# Side-chain replacements in a nanobody against a bacterial aminotransferase domain protein

The target was a bacterial aminotransferase class I/class II large domain-containing protein.

Target sequence: MFDMLASAGDLRDRLKENTRYFREQMTAAGFDIKPGVHPIVPVMIYDAPKAQAMAAALLEEGIYVTGFFYPVVPQGQARIRTQMSAAHTREHLDRAIAAFTKVGRKLGVIGG

Starting nanobody, numbered sequentially: QVQLVESGGSLVQPGGSLRLSCAASGRTSSIDVMGWFRQAPGKEREFVAAIIWSGGGTNYADSAKGRFTLSRDNTKNTVYLQMNSLKPDDTAVYYCAALTGFGFLAFPEFFNYWGQGTQVTVSS

Nothing was measured experimentally; all structures and binding effects were computational predictions.

## Trial 1: leucine 105 to proline, phenylalanine 110 to tyrosine

In the binder's CDR3 loop, Leu105 made a backbone hydrogen bond with target Gly62, while Phe110 rested against target His88 and His92. Grafting both replacements onto the starting design greatly loosened its predicted grip. No reliable pose emerged. Proline lacks a backbone NH and may have disrupted the bond.

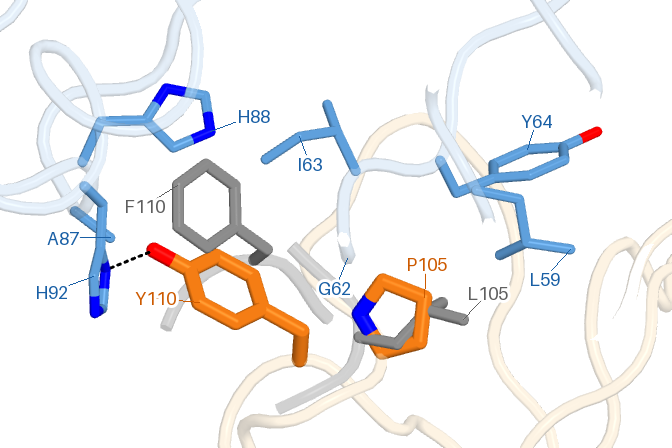
Replacements at 105 and 110 (old side chains gray, new orange), with target residues including Gly62, His88 and His92 in blue. Throughout, dashed lines are the polar contacts of just the one model drawn; the text counts only contacts that most of the models share.

## Trial 2: leucine 99 to arginine, leucine 105 to proline

CDR3's Leu99 touched target Tyr64, near Leu105's backbone bond. Predicted binding fell sharply against the starting design, still the current lead. The binder could not be placed confidently, and the recurring proline was the likeliest suspect.

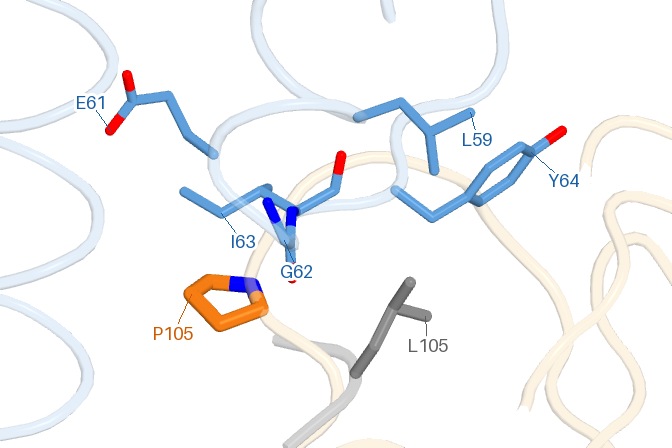
Leucine 105 to proline, overlaid on the earlier pose beside target Gly62 and Tyr64.

## Trial 3: glycine 101 to arginine, phenylalanine 102 to serine

In CDR3, Gly101 grazed target Tyr64 and Thr66, while Phe102 nestled among target Ile63, Val65, Thr82, Gln83, Met84, His88 and Phe100. This variant was dropped, with weaker predicted binding. In a different pose, Ser102 only brushed target Gln83 and Arg101 had no steady partner. Serine probably could not fill the largely hydrophobic pocket.

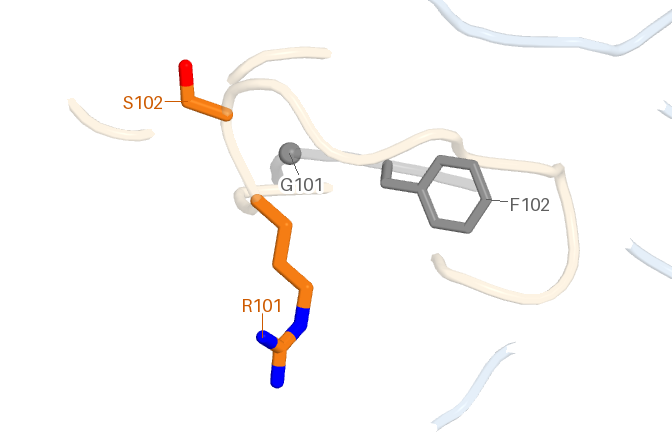
Replacements at 101 and 102, with the old binder overlaid on the new pose.

## Trial 4: phenylalanine 104 to tyrosine, phenylalanine 110 to proline

CDR3's Phe104 lay against target Ile63, His92, Arg95 and Ala96, and Phe110 against target His88 and His92. Judged against the current lead, the pair conferred much poorer predicted binding. Without a reliable pose, the effects of the added hydroxyl and the constrained backbone remained unclear.

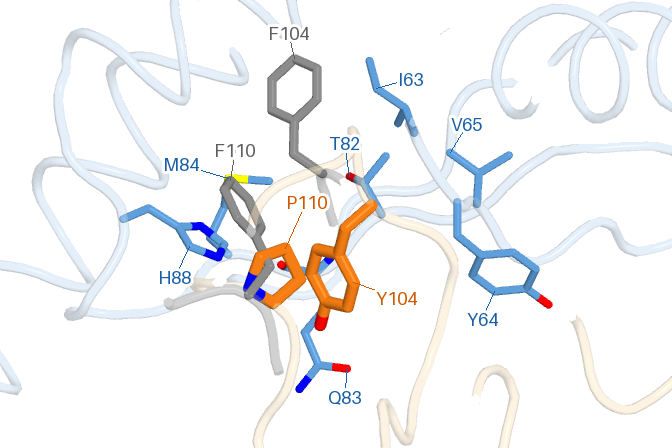
Replacements at 104 and 110, overlaid on the earlier pose near target Ile63 and His88.

## Trial 5: phenylalanine 104 to threonine, asparagine 112 to aspartate

Binder Phe104 bridged target Ile63 and the helix carrying Arg95; CDR3's Asn112 had no steady contact. The predicted effect on affinity was detrimental. Thr104 kept only target Ile63 and Asp112 found no partner, suggesting a cost from lost hydrophobic packing, the added charge, or both.

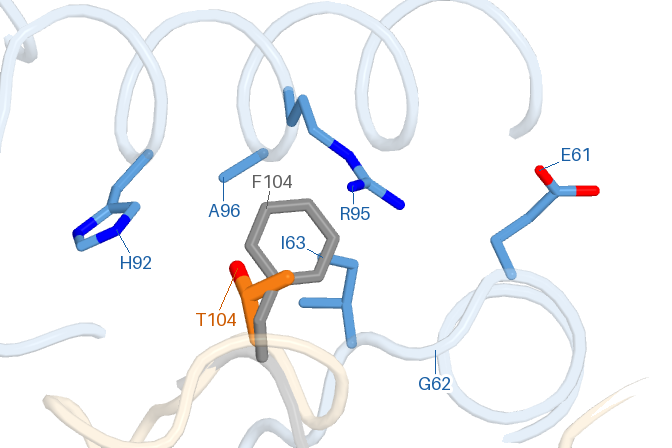
Phenylalanine 104 to threonine, with target Ile63, His92 and Arg95.

## Trial 6: glycine 101 to glutamine, glutamate 109 to leucine

Binder Gly101 skimmed the target, and CDR3's Glu109 leaned on target His92. These replacements were expected to weaken binding greatly. The pose changed, with Leu109 bonding to target Tyr64 through the backbone and Gln101 lacking steady contact. The original loop shape may have needed glycine's flexibility.

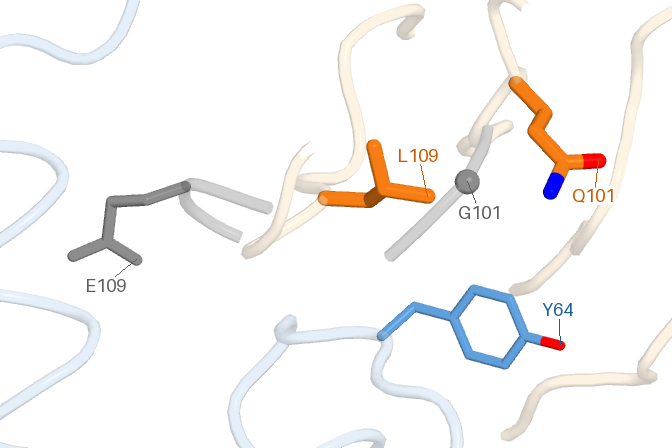
Replacements at 101 and 109 near target Tyr64, with the old binder overlaid on the new pose.

## Trial 7: leucine 99 to serine, leucine 105 to glutamine

These binder leucines touched target Tyr64 and Gly62, respectively. Putting both replacements into the current lead greatly loosened its modelled grip. No dependable pose was found, so lost hydrophobic contact was only a plausible explanation.

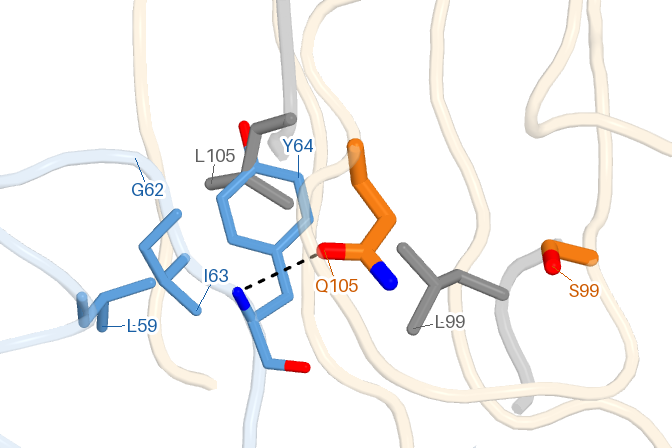
Replacements at 99 and 105, with target Gly62 and Tyr64.

## Trial 8: phenylalanines 104 and 107 to tryptophan

Both CDR3 rings lay against target His92 and Arg95. Computed binding decreased steeply. Trp107 kept those contacts, but Trp104 lost them, the pose shifted, and binder Phe102 lost target Met84 and Phe100. The larger rings probably crowded the loop.

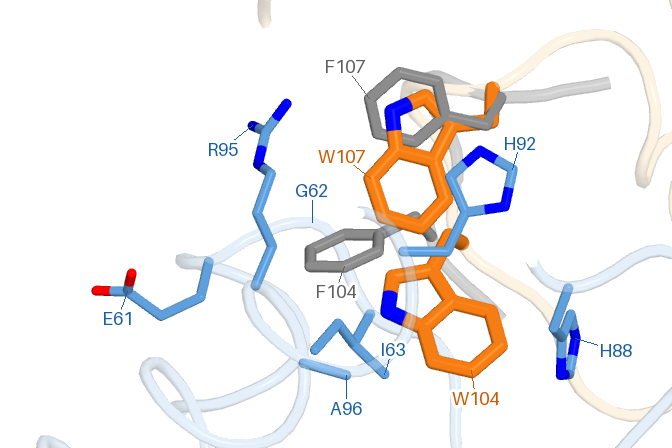
Tryptophan replacements at 104 and 107, with target Ile63, His92 and Arg95.

## Trial 9: aspartate 32 to asparagine, phenylalanine 104 to glycine

Asp32, in CDR1, touched target Tyr64, while binder Phe104 covered target Ile63 and the adjacent helix. The variant was discarded, with far weaker predicted binding. It had no trustworthy pose; glycine may have left a cavity and slackened the loop.

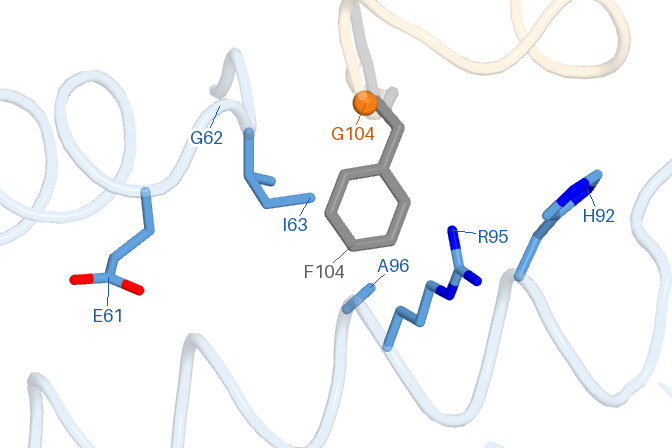
Phenylalanine 104 to glycine, with target Ile63, Arg95 and Ala96.

## Trial 10: glycine 101 to glutamate, phenylalanine 107 to tryptophan

Binder Gly101 made only glancing contact, and Phe107 met target His92 and Arg95. Relative to the current lead, predicted binding was greatly diminished. Glu101 grazed target Tyr64 and Gln83, and Trp107 retained the old ring's partners. Binder Phe102 again lost target Met84 and Phe100, hinting that Trp107 unseated it.

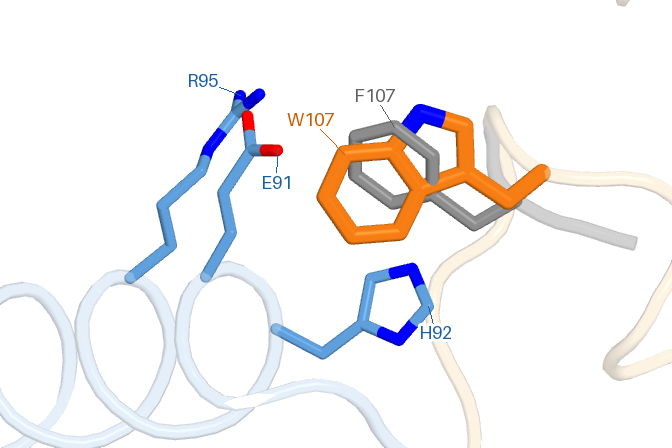
Phenylalanine 107 to tryptophan, with target Glu91, His92 and Arg95.

## Trial 11: glycine 101 to arginine, phenylalanine 107 to valine

Binder Gly101 sat near target Thr66, and Phe107 spanned target His92 and Arg95. The modelled effect on affinity was unfavorable. Arg101 hydrogen-bonded to target Gln83, but Val107 reached only His92. The new bond apparently did not repay the lost packing.

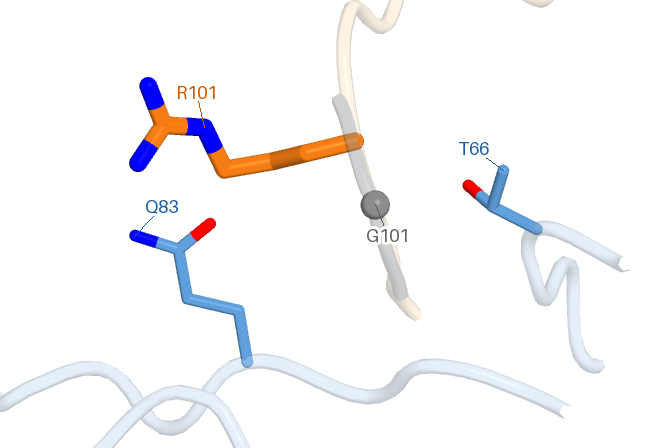
Glycine 101 to arginine, with target Thr66 and Gln83.

## Trial 12: phenylalanine 104 to valine, phenylalanine 110 to glutamine

Both binder rings touched target His92, among other neighbors. The replacements were expected to improve binding, and this became the current lead. Val104 contacted target Ile63 and Arg95, Gln110 hydrogen-bonded to His92, and binder Phe107 gained target Glu91. Compact, nonpolar valine may have fitted better than polar threonine or bulky rings, though neither replacement was tested alone.

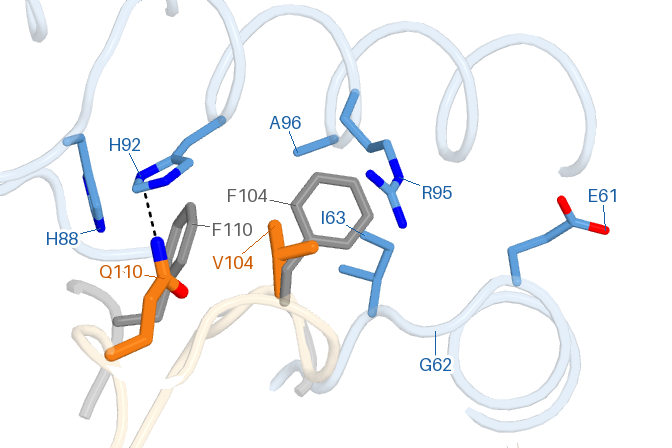
Replacements at 104 and 110, with target Ile63, His92 and Arg95.

## Trial 13: threonine 100 to arginine, glutamine 110 to leucine

CDR3's Thr100 had no steady contact, while Gln110 bonded to target His92. Predicted binding increased, and both replacements were carried forward. Leu110 lay against target His88 and His92, suggesting that covering these rings was worth more than the bond. Arg100 found no partner, so contacts could not explain any contribution from it.

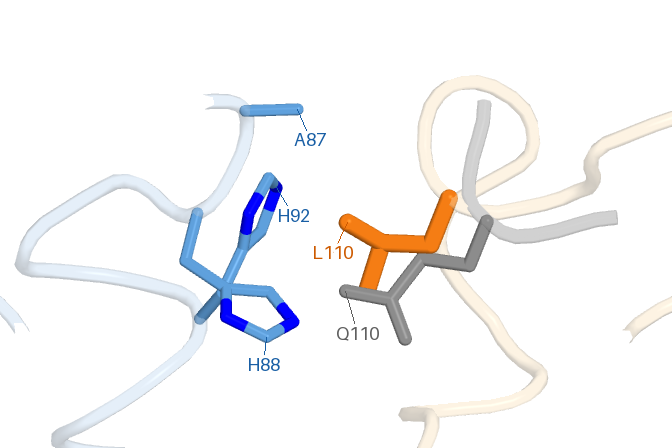
Glutamine 110 to leucine, with target Ala87, His88 and His92.

## Trial 14: leucine 105 to glutamine, phenylalanine 107 to asparagine

Binder Leu105 bonded to and covered target Gly62; Phe107 covered target Glu91, His92 and Arg95. The variant was dropped, predicted to bind far worse. Gln105 kept the backbone bond but leaned on target Arg95, while Asn107 only hydrogen-bonded to His92. Binder Asp32 and Leu99 also lost target Tyr64. Polar amides seemed poor substitutes for the nonpolar packing.

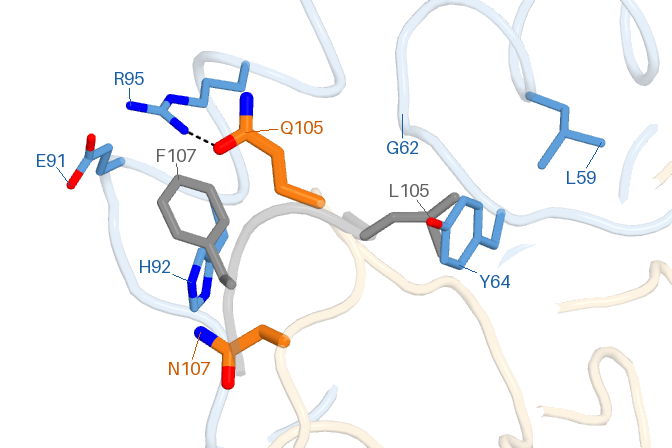
Replacements at 105 and 107, with target Gly62, His92 and Arg95.

## Trial 15: alanine 106 to histidine, phenylalanine 107 to tyrosine

CDR3's Ala106 scarcely reached target Arg95, while Phe107 lay along the same helix. Judged against the current lead, the pair conferred improved predicted binding and was kept. His106 hydrogen-bonded to target Arg95, and Tyr107 to target Glu91 while preserving the ring's contacts. Adding bonds while keeping that packing probably helped.

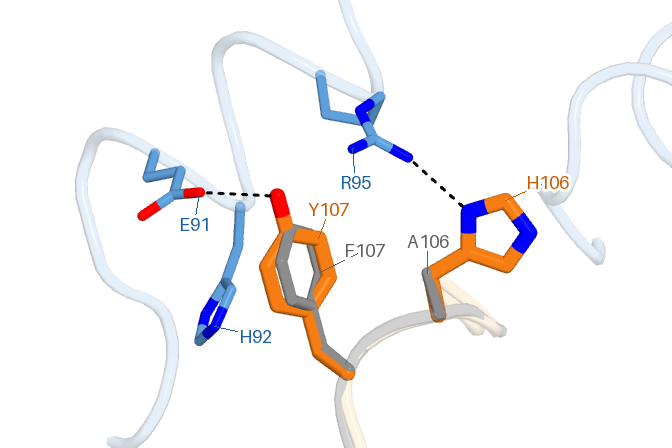
Replacements at 106 and 107, with target Glu91, His92 and Arg95.

## Trial 16: phenylalanine 102 to leucine, tyrosine 107 to phenylalanine

Binder Phe102 filled its pocket, and Tyr107 bonded to target Glu91. The computed effect on affinity was strongly detrimental. Leu102 made backbone hydrogen bonds to target Gln83 and His88 but lost Val65 and Thr82. Binder Phe107 lost the bond to target Glu91 and contact with Arg95. Either change could have been responsible.

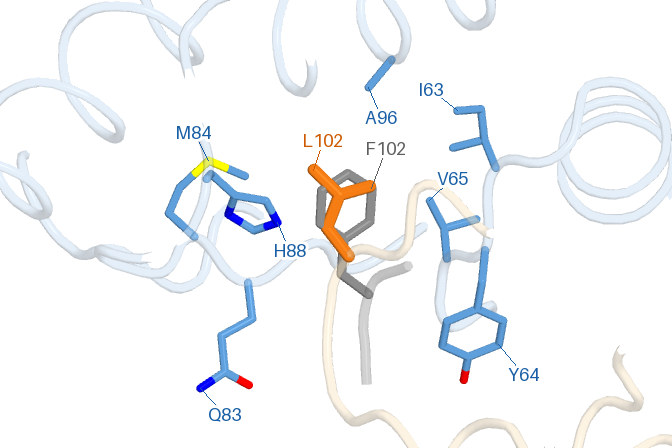
Phenylalanine 102 to leucine, with target Val65, Gln83, Met84 and His88.

## Trial 17: aspartate 32 to tyrosine, tyrosine 107 to leucine

Binder Asp32 touched target Tyr64, and Tyr107 spanned target Glu91, His92 and Arg95. The pair was expected to weaken binding greatly. Tyr32 still met target Tyr64, but Leu107 kept only target His92, making the lost ring and hydroxyl the likelier cause.

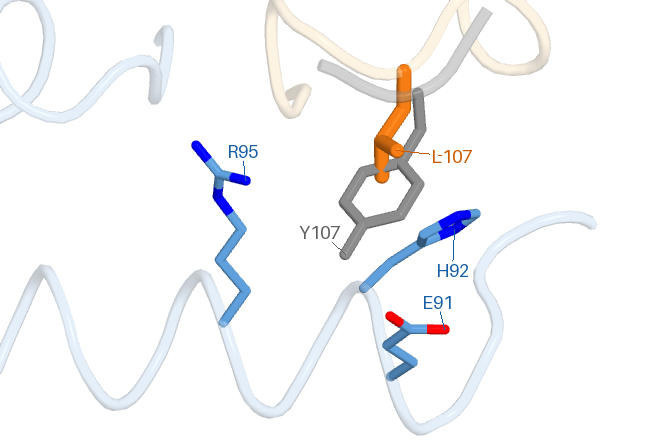
Tyrosine 107 to leucine, with target Glu91, His92 and Arg95.

## The final design and what the predictions favored

The best design came from trial 15 and carried Arg100, Val104, His106, Tyr107 and Leu110. It was predicted to bind far better than the start, with a confidently modelled interface.

Final sequence: QVQLVESGGSLVQPGGSLRLSCAASGRTSSIDVMGWFRQAPGKEREFVAAIIWSGGGTNYADSAKGRFTLSRDNTKNTVYLQMNSLKPDDTAVYYCAALRGFGVLHYPELFNYWGQGTQVTVSS

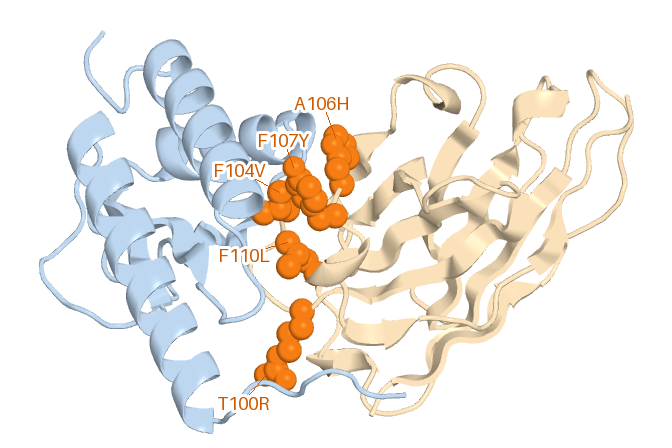
The final complex, with the target pale blue, the binder pale orange and the replaced side chains as orange spheres.

The predictions favored an interface carried by CDR3, with Phe102 in the pocket around target Val65 and Met84, and binder Gly103 and Leu105 pairing through the backbone with target Tyr64 and Gly62. Binder Asp32, Val33 and Ile52 surrounded target Tyr64, while binder Asn59 bonded to the backbone of target Leu59 and Glu60.

Along the target's helix, the favored binder had a compact nonpolar residue at 104, a hydrogen-bonding partner for target Arg95 at 106, tyrosine at 107 to reach target Glu91, and leucine at 110 over the target's histidines.

Replacements always came in pairs, so individual preferences remained inferences. With that caveat, the predictions argued against proline at binder positions 105 and 110, tryptophan at 104 and 107, polar substitutes for Leu99 and Leu105, replacing Gly101, and removing the rings at 102 and 107.